# Reading a nanobody interface on a putative carboxymuconolactone decarboxylase

The target, a putative carboxymuconolactone decarboxylase family protein: MNSLKEILENKKINEKRLEKEAPDLYNGFMAMASHYYKEGSLSTKYKQLMSVTAAVATKCVPCMVISANNAINAGATREEVIEAAAIGIKFGGASAYTIVRNNLLNCLDEIESIH

The starting binder, a 126-residue nanobody: QVQLVETGGGLVQPGGSLRLSCTASGFTDGIFYMRWVRQAPGKGLEWLSGILVYNGLTTYADSVKGRFTISRDNAKNTLYLQMNSLQPDDTAVYFCAARVRRYGPGRGRSEAIEYWGQGTQVTVSS

The site is mostly helical and rich in acidic side chains. Target N106, D109, E110, E112 and S113 lie near the end of the chain, with target R78 and E79 close by, and all three of the nanobody's binding loops (CDR1, CDR2 and CDR3) reach this surface. Residues are numbered sequentially along each chain, with no antibody numbering scheme.

Nothing here rests on measurement: every structure and every outcome is a computed prediction. Each design is made from, and compared with, the current lead, meaning the best design so far.

## CDR1 and CDR3 against the target's helices

Q: Binder Y33, in CDR1, rests against target S113. After Y33D, is the nanobody predicted to attach better than before?

A: No, it is predicted to attach less well, and the starting design remains the current lead. The variant cannot be placed on the target with confidence, so its contacts are unknown. Aspartate gives up a broad ring and brings negative charge toward an acidic surface, and either could plausibly hurt.

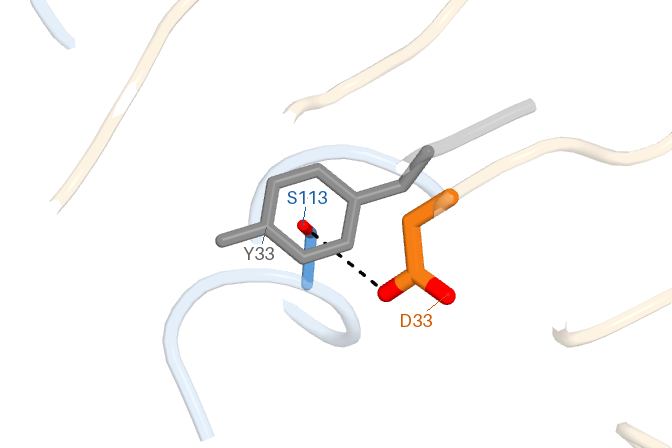
Y33D beside target S113, with the old side chain in gray, the new one in orange and the target in blue. Only one of the repeated predictions is pictured each time, with dashes for its possible hydrogen bonds; a bond that most other predictions lack is treated as absent in the text.

Q: Binder R101, in CDR3, forms salt bridges with target D109 and E112 while lying against the like-charged target R78. Binder G108 only grazes target E79. Would R101T/G108H be a stronger or a weaker candidate for binding?

A: Weaker, the prediction suggests, and neither mutation is kept. No reliable arrangement of the complex emerges. Threonine cannot form arginine's salt bridges, which may matter, but the two mutations arrive together and their effects cannot be separated here.

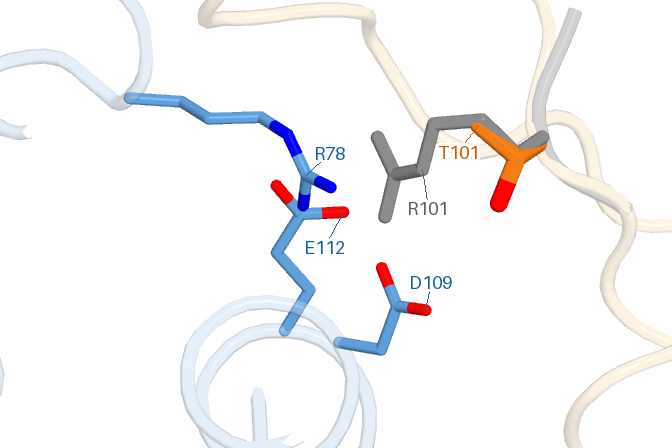
R101T, with the variant laid onto the earlier design's pose, near target R78, D109 and E112.

Q: R101N changes only the binder arginine that pairs with target D109 and E112. Is complex formation favoured or disfavoured?

A: Neither; predicted formation is about the same, and the current lead stays. The modelled placement is uncertain, so contacts cannot explain the result. Perhaps, in this background, relief from the repulsion of target R78 offsets the lost salt bridges.

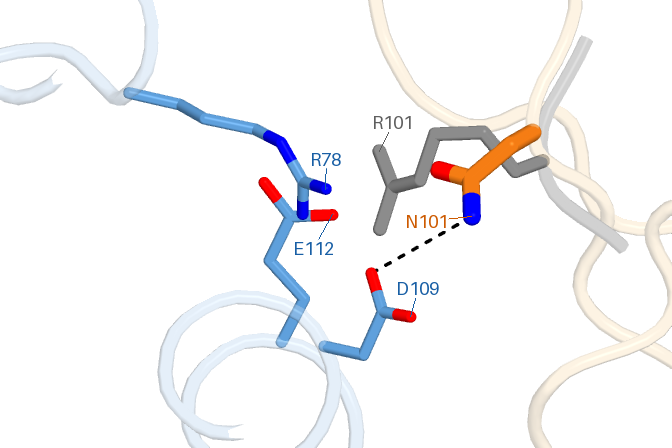
R101N with target R78, D109 and E112.

Q: R101W puts a large aromatic ring where the binder's arginine meets target R78, D109 and E112. Does it weaken or strengthen binding?

A: Neither; predicted binding holds steady, and arginine is retained. Binder W101 lies against target R78 and E112 and hydrogen bonds to target D109. Nearby, binder S110 gains a hydrogen bond to target E79, and binder A112 meets target E112. These contacts may make up for the missing charge pairs.

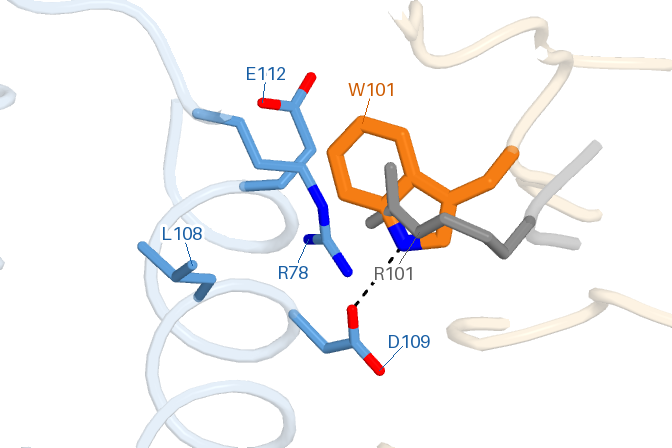
R101W among target R78, L108, D109 and E112.

## CDR2 and CDR1 along target N106 to E112

Q: Binder N55, in CDR2, touches M1 at the very start of the target chain. With N55S, should we expect the nanobody to attach better?

A: Yes, it is predicted to attach far better, and this design becomes the current lead. Binder S55 sits against target N106, which binder Y54 no longer contacts. Binder L57 leaves target K5 for S3 and E110, and binder L52 adds a contact with target D109.

The smaller serine probably lets CDR2 settle differently against the helix. Notice that much of the change occurs at neighbouring residues, so the mutated side chain alone tells only part of the story.

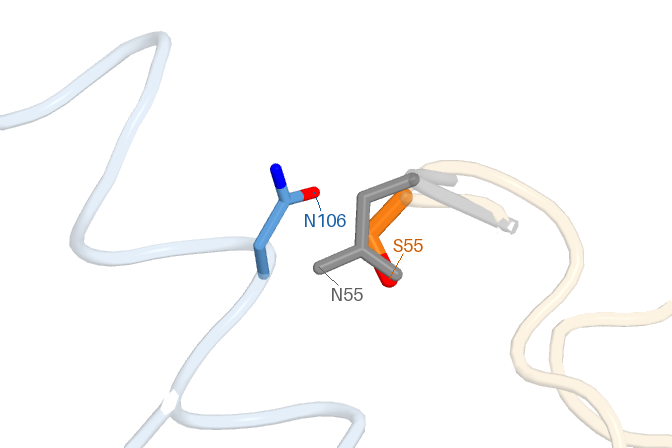
N55S beside target N106, with the old binder laid onto the new pose.

Q: In the current lead, binder F32 lies against target D109 and E112, and binder L52 against target D109 and E110. Does F32Y/L52I make a stronger or a weaker candidate?

A: A much weaker one, by prediction, so both mutations are dropped. Binder Y32 and I52 touch the same target residues as their predecessors, which leaves the loss unexplained. Tyrosine adds a hydroxyl and isoleucine branches closer to the backbone. Either might disturb a close fit, although both changes look conservative on paper.

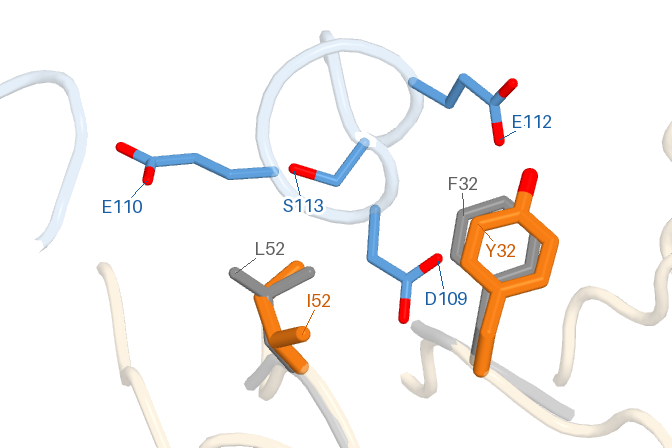
F32Y/L52I with target D109, E110, E112 and S113.

## The charged patch around target R78 and E79

Q: Binder G108 makes only glancing contact with target E79. Does G108F favour or disfavour formation of the complex?

A: It favours it in the prediction, and G108F joins N55S in the current lead. Binder F108 still scarcely reaches target E79, so direct contacts do not account for the gain. Glycine allows unusual backbone freedom, and replacing it may steady CDR3.

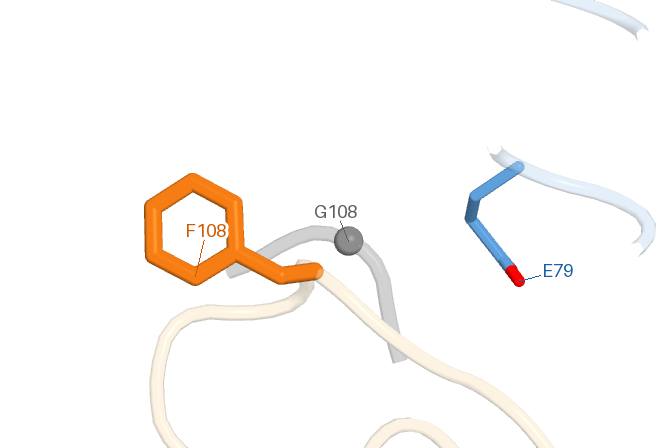
G108F near target E79.

Q: Binder R101 still bridges target D109 and E112 beside target R78. Does R101T, now on its own, weaken or strengthen binding?

A: It greatly weakens predicted binding and is not kept. Binder T101 just brushes target E112, and both salt bridges are gone. Threonine seems too short to replace what arginine supplies. Asparagine and tryptophan are tolerated here in the starting design, so the cost of losing arginine may depend on both its replacement and the rest of the interface.

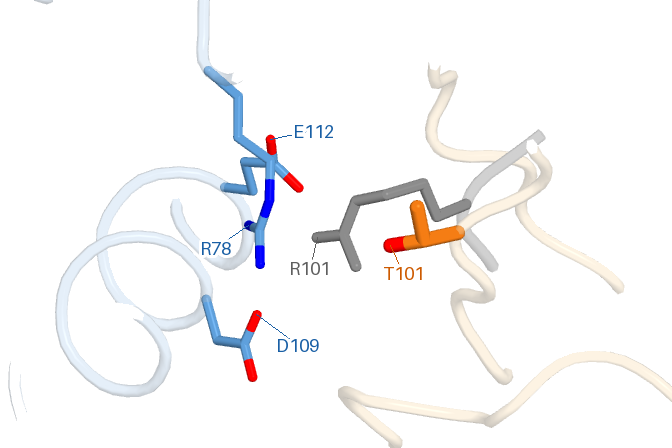
R101T facing target R78, D109 and E112.

Q: Binder F32 rests on target D109 and E112, while binder F108 skims target E79. After F32L/F108G, does the nanobody attach better than before?

A: No, its modelled attachment is far poorer, and the current lead stands. Binder L32 makes only faint contact with target R78, D109 and E112, and binder G108 remains at the fringe of target E79. Binder R99 loses a hydrogen bond to the backbone of target S113, and binder R101 loses its salt bridge with target D109.

Restoring glycine undoes an earlier gain and probably explains part of the drop. Removing the ring at binder position 32 may also loosen the surrounding contacts.

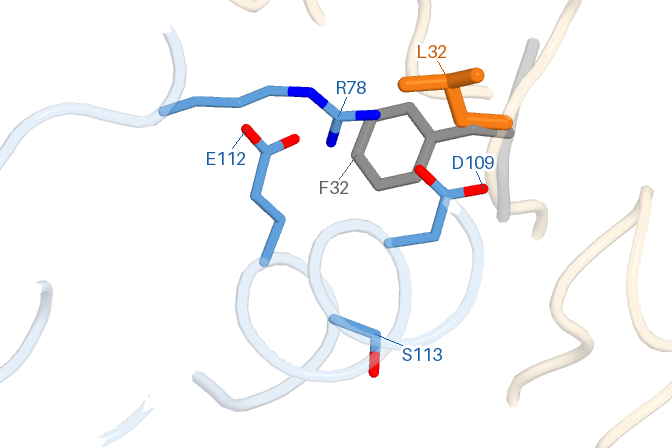
F32L with target R78, D109, E112 and S113.

Q: Binder F32 and R101 both contact target D109 and E112, one with a ring and the other through salt bridges. Would F32Y/R101N be a stronger or a weaker candidate?

A: Far weaker, it appears from the prediction, so neither mutation goes forward. Binder Y32 keeps the ring's contacts, but binder N101 hardly reaches target R78, D109 or E112. The current lead's hydrogen bond from binder S110 to target E79 also disappears. The lost salt bridges are a likely cause, yet F32Y occurs in two designs that fall sharply and may share the responsibility.

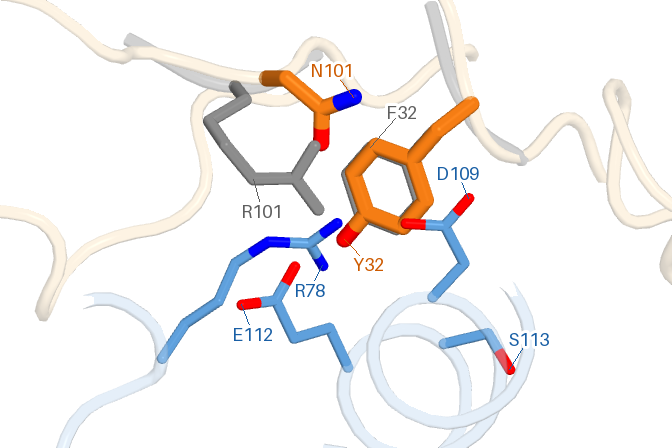
F32Y/R101N with target R78, D109, E112 and S113.

## The backbone of target E112 and S113

Q: Binder R99, in CDR3, hydrogen bonds to the backbone of target E112 and S113. Is complex formation favoured or disfavoured by R99K?

A: Neither; computed formation is essentially unaffected, and the current lead keeps arginine. Binder K99 bonds to the backbone of the same two residues. Carbonyl oxygens at the end of a helix often welcome a positively charged donor, and here either long, basic side chain seems able to serve.

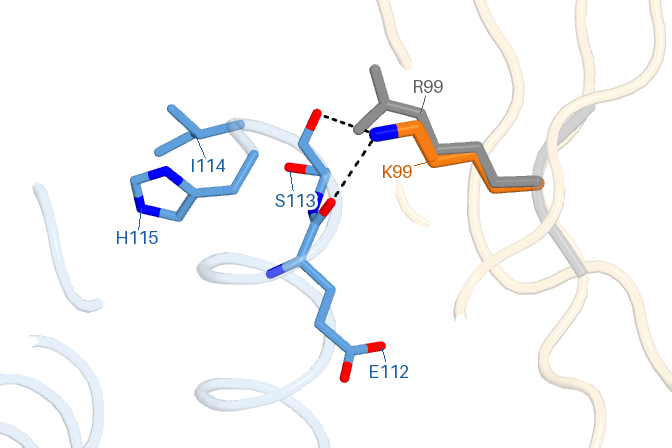
R99K beside target E112, S113, I114 and H115.

Q: R99V replaces that same backbone-bonding arginine with a short, branched hydrocarbon. Does binding weaken or strengthen?

A: It is predicted to weaken, and the mutation is set aside. Binder V99 has no consistent contact with the target. Read alongside lysine, this suggests that reach and a charged donor matter more in this background than arginine's exact shape.

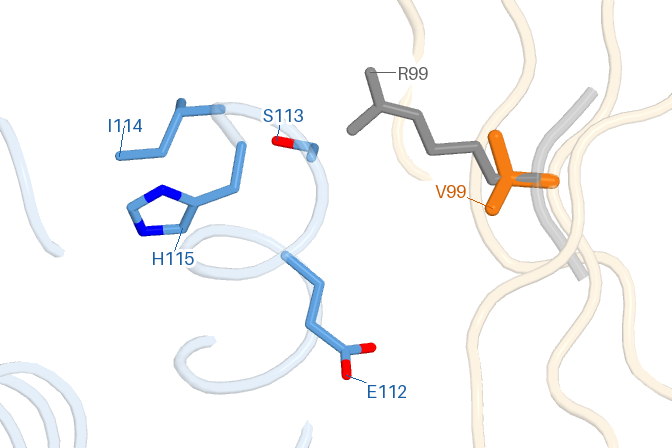
R99V beside target E112, S113, I114 and H115.

## The helical face from target N106 to S113

Q: Binder F32 lies over target D109 and E112, and binder F108 lightly touches target E79. Does the nanobody attach better after F32W/F108N?

A: Yes, it is expected to attach better, and both mutations pass into the current lead. Binder W32 keeps target D109 and E112 and extends to S113, while binder N108 stays marginal to target E79. The broader ring is an appealing explanation, but neither mutation is tested alone, so the credit belongs to the pair.

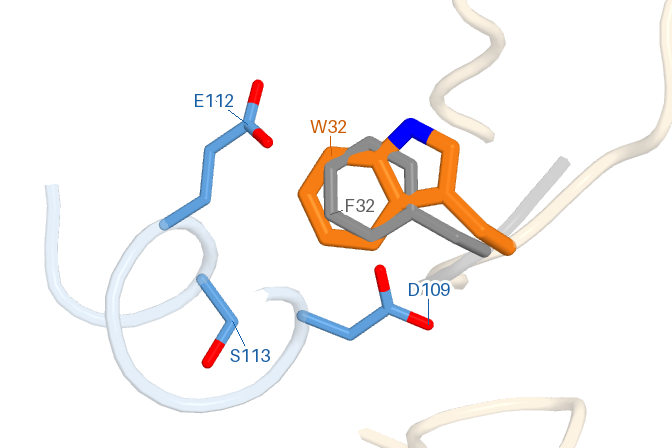
F32W against target D109, E112 and S113.

Q: Binder L52 sits against target D109 and E110. In the current lead, binder R99 now only brushes target E112, S113 and H115. Is L52M/R99K a stronger or a weaker candidate?

A: Weaker, as modelled, and it is not carried forward. Binder M52 keeps leucine's partners and adds target S113, while binder K99 grazes target E112 and S113. Since R99K alone is neutral in the previous lead, suspicion falls on the more flexible methionine, although the surroundings of position 99 have changed too. Touching more of the target does not guarantee a better design.

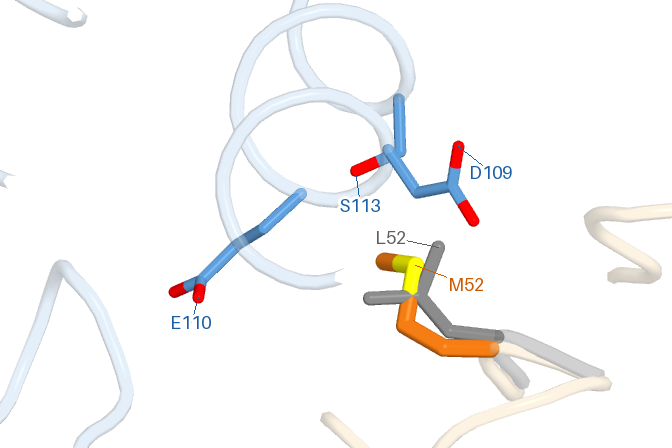
L52M with target D109, E110 and S113.

Q: Binder S55 rests against target N106. Does S55I favour or disfavour the complex?

A: It strongly disfavours it in the prediction, so serine stays. Binder I55 still contacts target N106, and that alone does not explain the loss. Serine outperforms both asparagine and isoleucine, which suggests that this spot suits a small polar side chain.

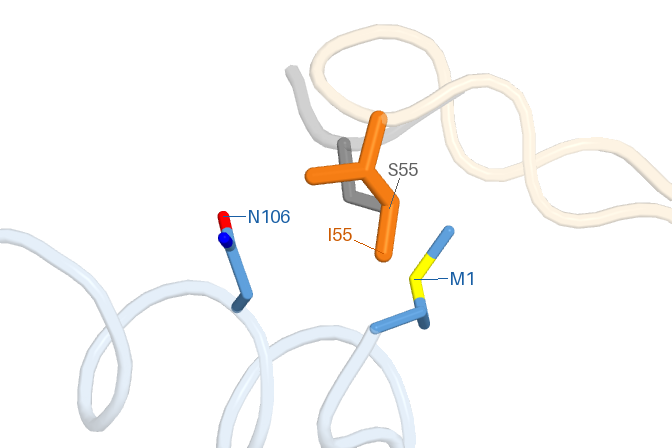
S55I with target M1 and N106.

## The interface as a whole

The best design overall carries F32W/N55S/G108N relative to the starting nanobody and is predicted to bind far better than it.

Its sequence: QVQLVETGGGLVQPGGSLRLSCTASGFTDGIWYMRWVRQAPGKGLEWLSGILVYSGLTTYADSVKGRFTISRDNAKNTLYLQMNSLQPDDTAVYFCAARVRRYGPGRNRSEAIEYWGQGTQVTVSS

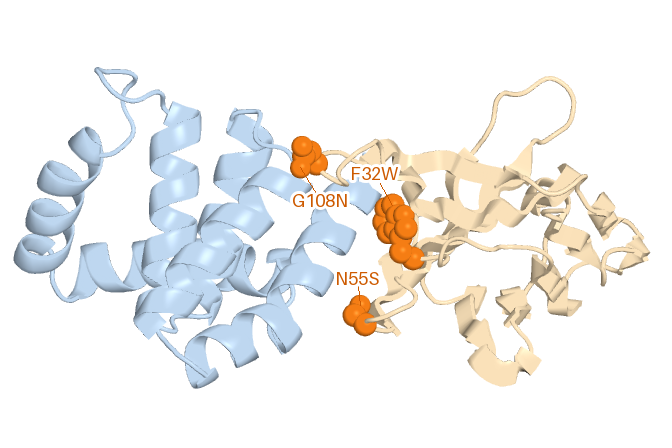
The whole final complex, with the target in pale blue, the binder in pale orange and the side chains changed by F32W/N55S/G108N as orange spheres.

The predictions favour a binder that fits closely along the helical stretch from target N106 to S113. In CDR2, that means a small serine at position 55 against target N106, the clearest single gain, and leucine at 52 against target D109 and E110. Binder L57 also contacts target S3 and E110, though it is never varied. In CDR1, they favour aromatic rings: tryptophan at 32 across target D109, E112 and S113, and tyrosine at 33 on target S113.

In CDR3, they favour arginine at 101 to pair with target D109 and E112, at least in the improved backgrounds, while binder S110 hydrogen bonds to target E79. Binder position 99 does better with a long, basic side chain than with valine, although its final contacts are slight. Binder position 108 hardly meets the target, yet the best designs carry phenylalanine or asparagine there in place of glycine.

On the binder, the predictions argue against aspartate at 33, larger side chains at 55 and, once the interface has improved, short ones at 101. Tyrosine or leucine at 32 and isoleucine or methionine at 52 also call for caution, though the evidence against them comes only from paired mutations.